Substitutions in a minibinder against a peptidase M23 domain-containing protein

The target is a peptidase M23 domain-containing protein from Microbacteriaceae.

Target sequence: MPRWSWPVPSPHDVIRGYDAPEMVWSPGHRGIDIAAAPGAIVHAPDSGRVHFTGTVVDRPVLSLEHAGGVLSSFEPVDATVAAGEAVSRGQAIGILRPGHCPESACLHLGARVDGDYVSPLLLLGELPPSVLLPTESLP

Starting binder: QEEPSIDILEEIDEDTLYDILFQMVEDGNPKVVVFLREKSPELAEKVKESLKKVHGRSDESIERFIRELEEQ

Predicted structure:
Amino acid sequence: MPRWSWPVPSPHDVIRGYDAPEMVWSPGHRGIDIAAAPGAIVHAPDSGRVHFTGTVVDRPVLSLEHAGGVLSSFEPVDATVAAGEAVSRGQAIGILRPGHCPESACLHLGARVDGDYVSPLLLLGELPPSVLLPTESLP
Amino acid sequence: QEEPSIDILEEIDEDTLYDILFQMVEDGNPKVVVFLREKSPELAEKVKESLKKVHGRSDESIERFIRELEEQ
């Protein structure tokens, strides 16, 4: 069983993949963008605790802290849980808002391990650590 | 009149903050330029410096964002 479960319902259409930034302050794509309609319920990919919830400029954001130095992040998401609150894997944690992926709505899902960004696909079991292939390499 | 805020700046780490800001820049968010110029000149300079240094390359939307930040 993969460490993370998908935070939105199927299909898990990743419309923009992970693109590792060279440095912390570098452009890139520090997560994946998953197609989802505004109003979709977002679920915790793993048990943990709400690390941060709030608004940056006008974007609602949510982050969870999990065991083993793992952080998850979600934007644009209006949290339905409070900072410091314990959450279970699969628990509803917020509601997707519009404003990301300009022509459509999507969820930006980020993953950090010991402070370093990684592809969330690794934790979702879609990208084995030693092989850079999708889980379903054949249609 | 309604003004964007990051009063929670001290509650999130810089890496998380910059990830959010970079995504908003790429999305073409109109309020992020205004916010950076008016509320956090220090953060605006860091964002500009980081975007200008990346790979020696430029993305059209990033170049437009930097130009707008400097000219408005």

Every structure and outcome here is a computed prediction, with no laboratory measurement behind it.

1. Binder M24, in the first helix, rests against target V57 and R59, while binder V32, in the second, grazes V57. Would you estimate that M24->R/V32->T improves, impairs or maintains binding? It likely impairs it, and no reliable bound arrangement emerges. An arginine beside target R59 may be repelled, though the two substitutions cannot be judged separately.

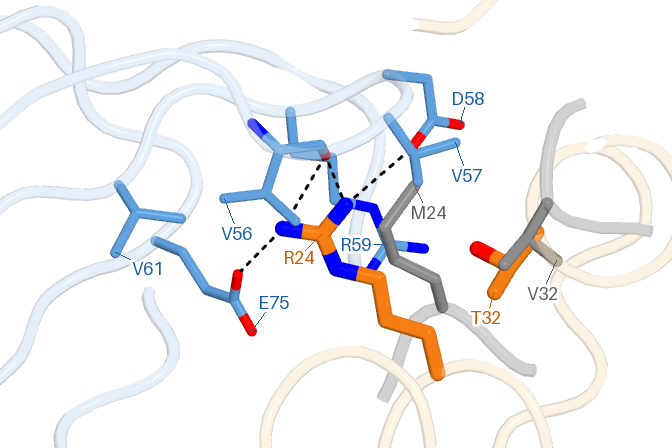
M24->R/V32->T near target V57 and R59, with old side chains gray, new ones orange and target residues blue. The close-ups each come from a single predicted structure, whose polar contacts are dashed; only those that persist from model to model count as bonds in the text.

2. In the first helix, binder L17 brushes target V56, and binder E26 forms a salt bridge with target R16. Is predicted binding lower or higher after L17->Y/E26->Q? Neither; it is essentially the same, so the starting design stays. The tyrosine settles against V56 and the glutamine hydrogen-bonds to R16. Added packing may offset a weaker polar link, or both changes may matter little.

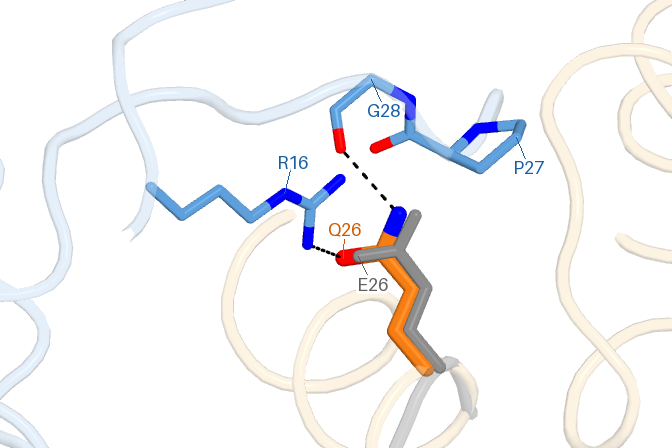
E26->Q beside target R16, P27 and G28.

3. M24->A alone shortens the binder side chain that lies against target V57 and R59. Would dropping this mutant mean missing a better binder? No, predicted binding declines, and the binder cannot be placed with confidence. Alanine probably leaves a gap where methionine covers the valine and the nonpolar stem of the arginine.

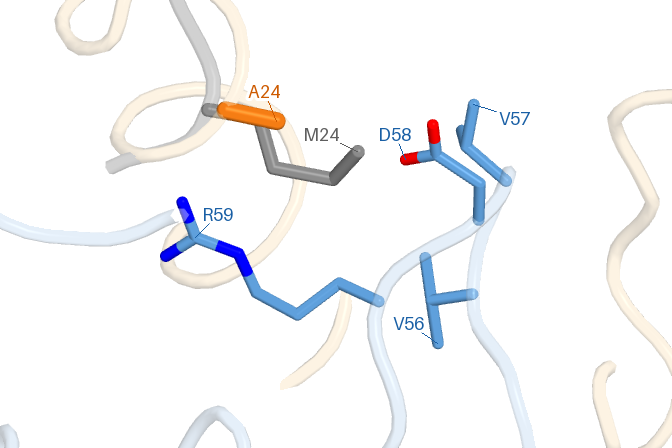
M24->A beside target V57 and R59.

4. Binder D15, early in the first helix, touches target V24, pairs with target R112 and has a backbone hydrogen bond to target Y117. Could D15->R boost affinity? No, it is expected to stay level, and the substitution is not kept. The arginine lies against V24 and Y117 and bonds to the backbone of target G115, while binder D19 gains a bond to Y117. These gains may balance the positive charge now close to R112.

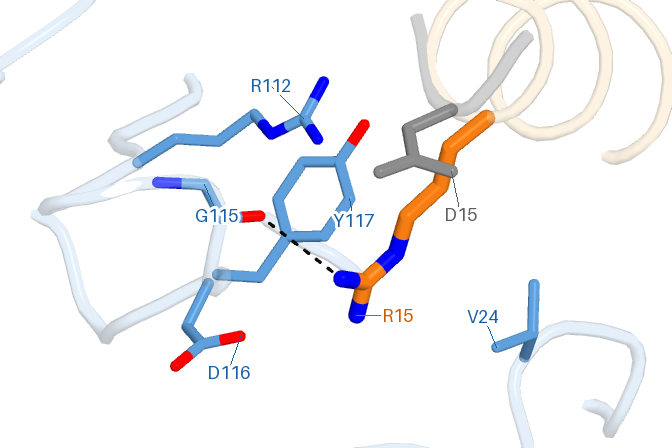
D15->R among target V24, R112, G115 and Y117.

5. In the binder's loops, P4 leans on target V57 and N29 hydrogen-bonds to target D58. Should we expect P4->L/N29->E to strengthen, weaken or preserve binding? The prediction is weaker binding, with no dependable model of the complex. Glutamate may repel D58, and losing proline may loosen its loop, but either could be responsible.

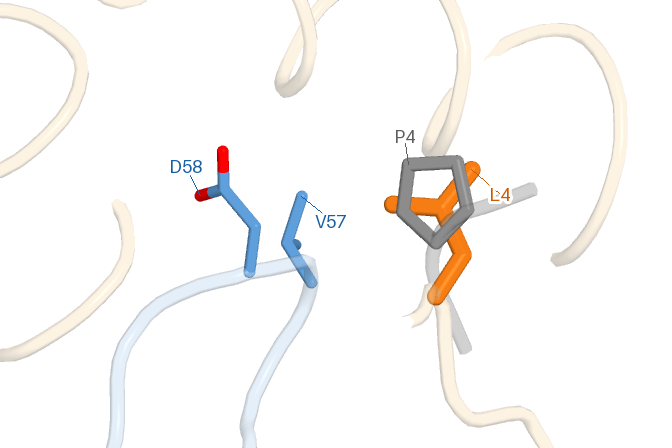
P4->L near target V57 and D58.

6. Binder D27, in the first helix, forms a salt bridge with target R59 and a hydrogen bond with target H100; binder K31, in the second, touches target D58. Does binding fall or rise after D27->W/K31->S? It is predicted to fall sharply, and the binder's placement becomes uncertain. A bulky ring plausibly fits this polar site badly, while removing lysine takes a positive charge away from D58.

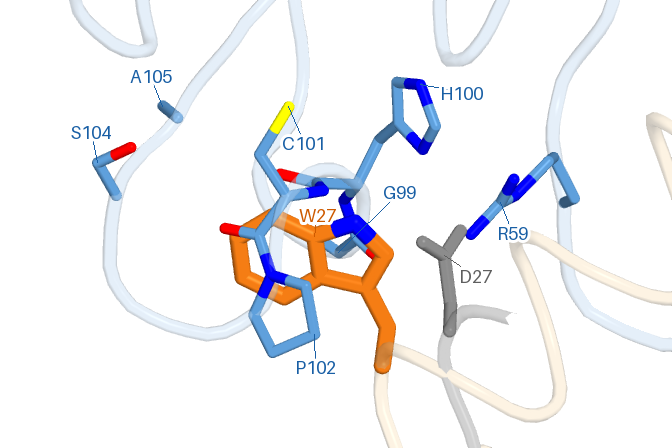
D27->W, laid onto the earlier design's pose, near target R59, H100 and P102.

7. D15->T replaces the binder aspartate that meets target V24, R112 and Y117. Would we overlook a better binder by skipping it? No, computed binding is about the same, and the starting design remains the best design so far. Threonine retains only the contact with V24, which suggests that this position's salt bridge to R112 is dispensable.

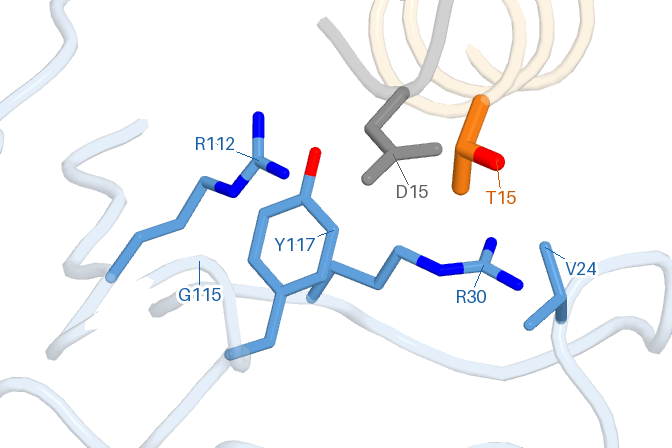
D15->T near target V24, R112 and Y117.

8. Binder I6 sits in a loop without lasting target contact, and binder Q23, in the first helix, rests on target H108. Might I6->L/Q23->N raise affinity? Yes, predicted binding improves, and both substitutions are carried forward. The leucine still finds no steady partner, but the asparagine hydrogen-bonds to target E75 and H108 and fits against both and target H100. The shorter amide seems better placed for this polar cluster, although it is not tested alone.

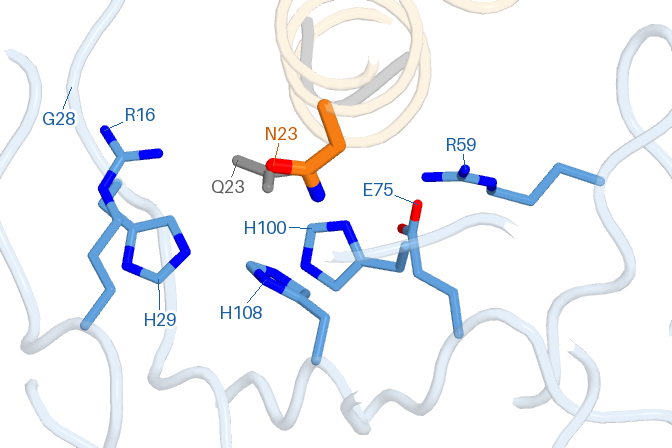
Q23->N among target E75, H100 and H108.

9. In the best design so far, binder D27 engages target R59 and H100, touches target P102 and bonds to the backbone of target C101. What is your estimate for D27->E: better, worse or unchanged binding? Worse, by prediction, so aspartate stays. Glutamate keeps the bonds to R59 and H100 but loses C101 and P102, and binder N23 no longer nestles against target E75. With the charge unchanged, the extra length is the likely problem.

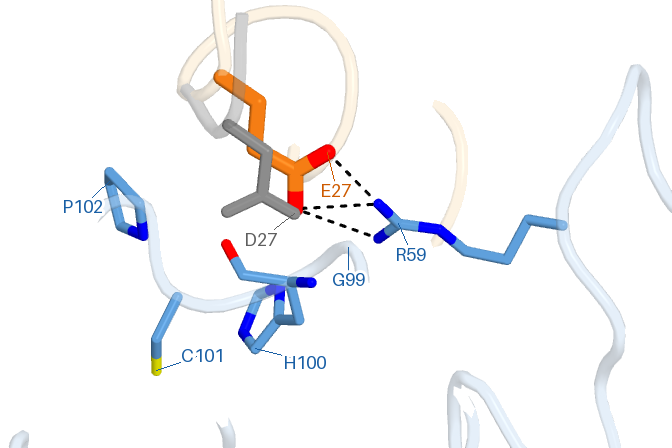
D27->E beside target R59, H100, C101 and P102.

10. Binder T16, in the first helix, hydrogen-bonds to target R112. Is modelled binding lower or higher after T16->L? Higher, and this mutant becomes the best design so far. Leucine gives up the bond and rests on V61 in a target strand, while binder D19 gains contact with target H108. Covering a nonpolar surface is probably worth more here than a hydrogen bond that water can replace.

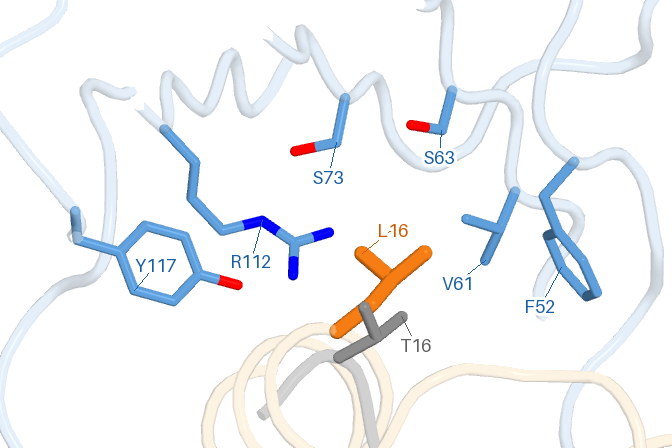
T16->L near target F52, V61 and R112.

11. Midway along the first helix, binder L21 skims target V56, and binder F22 lies across target W25, S26, P27 and R30. Would leaving out L21->F/F22->M cost us a better binder? No, leave it out; binding is predicted to decline. The new phenylalanine reaches target V56 and V57, but the methionine makes no lasting contact. Losing the ring against the target loop may outweigh the gain next door.

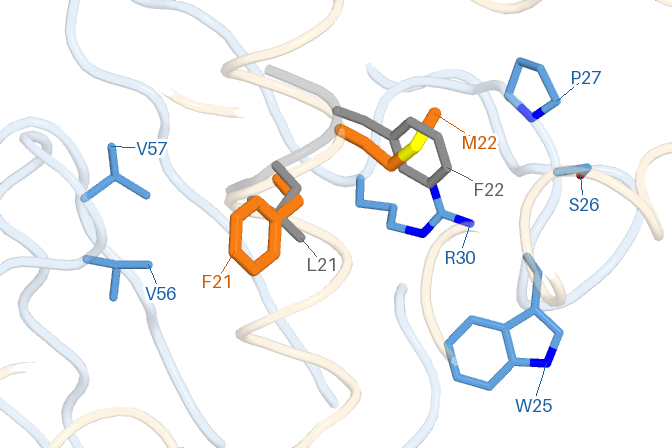
L21->F/F22->M near target W25, P27, V56 and V57.

12. Binder Y18, in the first helix, contacts target V24 and W25, and binder V54, in a loop, contacts target P27. Could Y18->W/V54->R tighten binding? No, predicted binding holds level, and neither substitution is kept. Both new side chains keep the same partners, so their added bulk apparently buys little. Elsewhere, binder K31 loses a salt bridge with target D58.

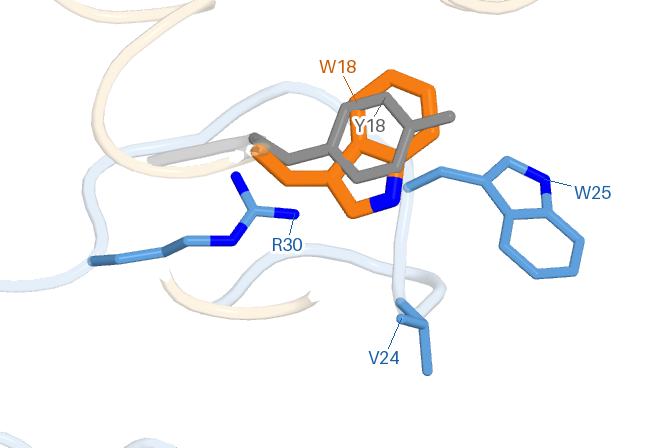
Y18->W beside target V24 and W25.

13. Binder D15 still meets target V24, R112 and Y117, and binder M24 still covers target V57 and R59. Do you expect D15->Q/M24->L to improve, impair or maintain binding? It is predicted to improve it, and both substitutions are carried forward. Glutamine keeps those neighbors, trading the salt bridge for a bond to the backbone of target G115. Leucine keeps methionine's partners, while binder F35 gains target V56 and binder K46 gains target W25. The less flexible leucine may seat the helix better, but neither substitution can take sole credit.

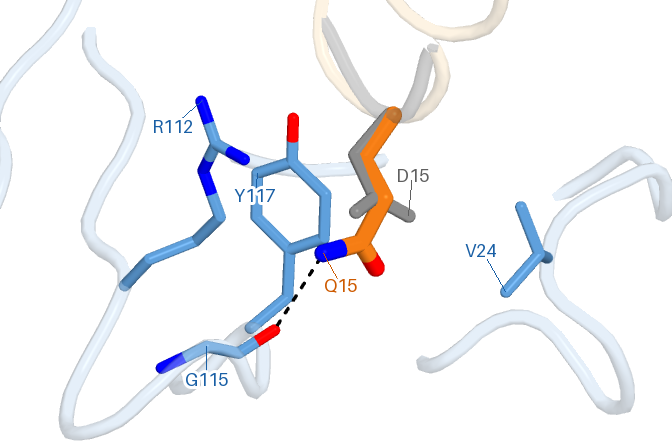
D15->Q among target V24, R112, G115 and Y117.

14. In the binder's loops, D7 has no stable target partner and N29 hydrogen-bonds to target D58. Is binding weaker or stronger after D7->E/N29->H? Weaker, as computed, so the mutant is set aside. Histidine keeps the bond and adds packing against D58, and glutamate remains unengaged, so the local contacts do not explain the result. More distant shifts may contribute: binder R57 approaches the like-charged target R16, and binder K46 leaves target W25.

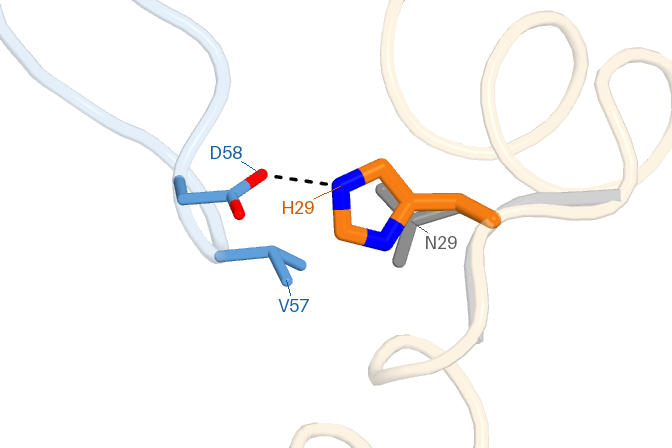
N29->H beside target V57 and D58.

15. Binder K46, in the third helix, lies along target W25. Would passing over K46->W mean missing a better binder? No, expected binding drops, and lysine stays. Tryptophan also touches W25, but binder E14 and Y18 both lose target V24. The larger ring may nudge this target loop away from the first helix.

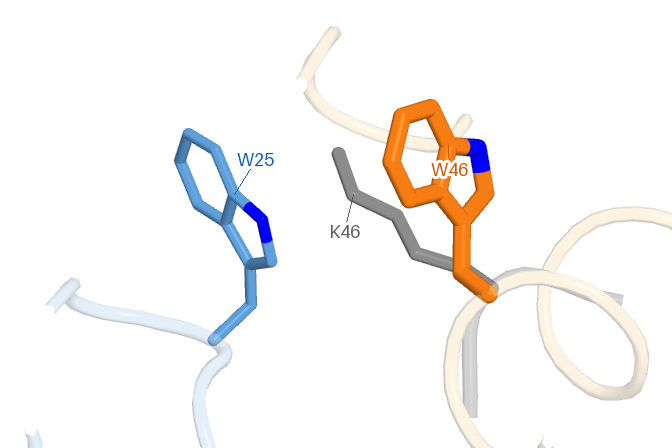
K46->W beside target W25.

16. Binder D19 touches target R30 and bonds to target H108, close to the like charge of target E75; binder F22 covers target W25, S26 and P27. Could D19->E/F22->N boost affinity? No, predicted binding is far weaker, and the mutant is discarded. Glutamate adds hydrogen bonds to target S73 and Y117 but remains near E75, while asparagine only just reaches target G28. Binder Y18, F35 and L51 also lose packing contacts. Loss of the aromatic ring is a plausible cause, as with F22->M, though neither mutant isolates it.

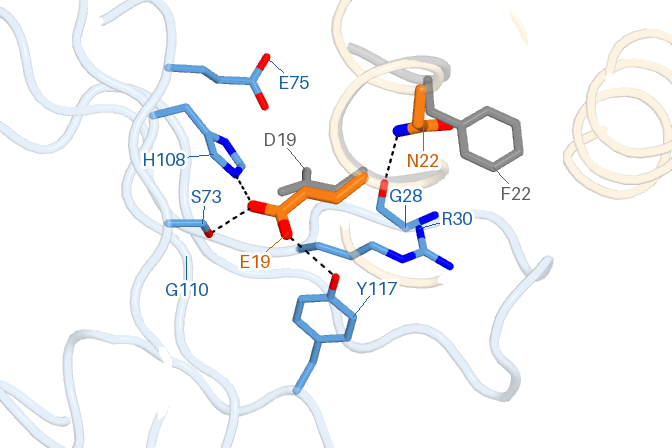
D19->E/F22->N near target G28, S73, E75, H108 and Y117.

The best design overall carries I6->L/D15->Q/T16->L/Q23->N/M24->L. It is predicted to bind far better than the start, and its interface is modelled with confidence.

Final binder: QEEPSLDILEEIDEQLLYDILFNLVEDGNPKVVVFLREKSPELAEKVKESLKKVHGRSDESIERFIRELEEQ

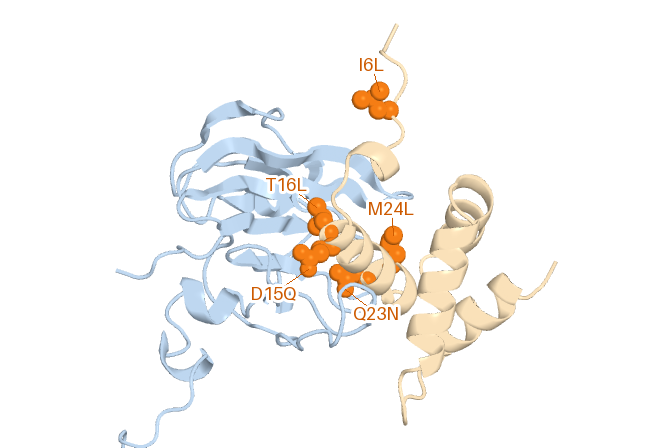
The final complex, with the target pale blue, the binder pale orange and side chains that differ from the start as orange spheres.

What, then, does this target want? The predictions favor an interface carried mainly by the binder's first helix, with nonpolar side chains on the target's hydrophobic patch: leucine at binder position 16 against target V61, isoleucine at 20 against target V56 and V61, and leucine at 24 against target V57 and R59. They also favor aromatic rings at binder positions 18 and 22, along the target loop from V24 to P27.

At the polar sites, the predictions favor short side chains: asparagine at binder position 23 for target E75 and H108, and aspartate at 27 for target R59, H100 and the C101 backbone. Binder position 15 is tolerant, accepting acidic, basic or neutral polar residues.

The predictions argue against shrinking binder position 24 to alanine, lengthening D27 or putting tryptophan at 46. On the less direct evidence of paired substitutions, they also disfavor arginine at 24 and replacing binder F22 or N29. New contacts at one position do not assure better predicted binding when packing is lost elsewhere.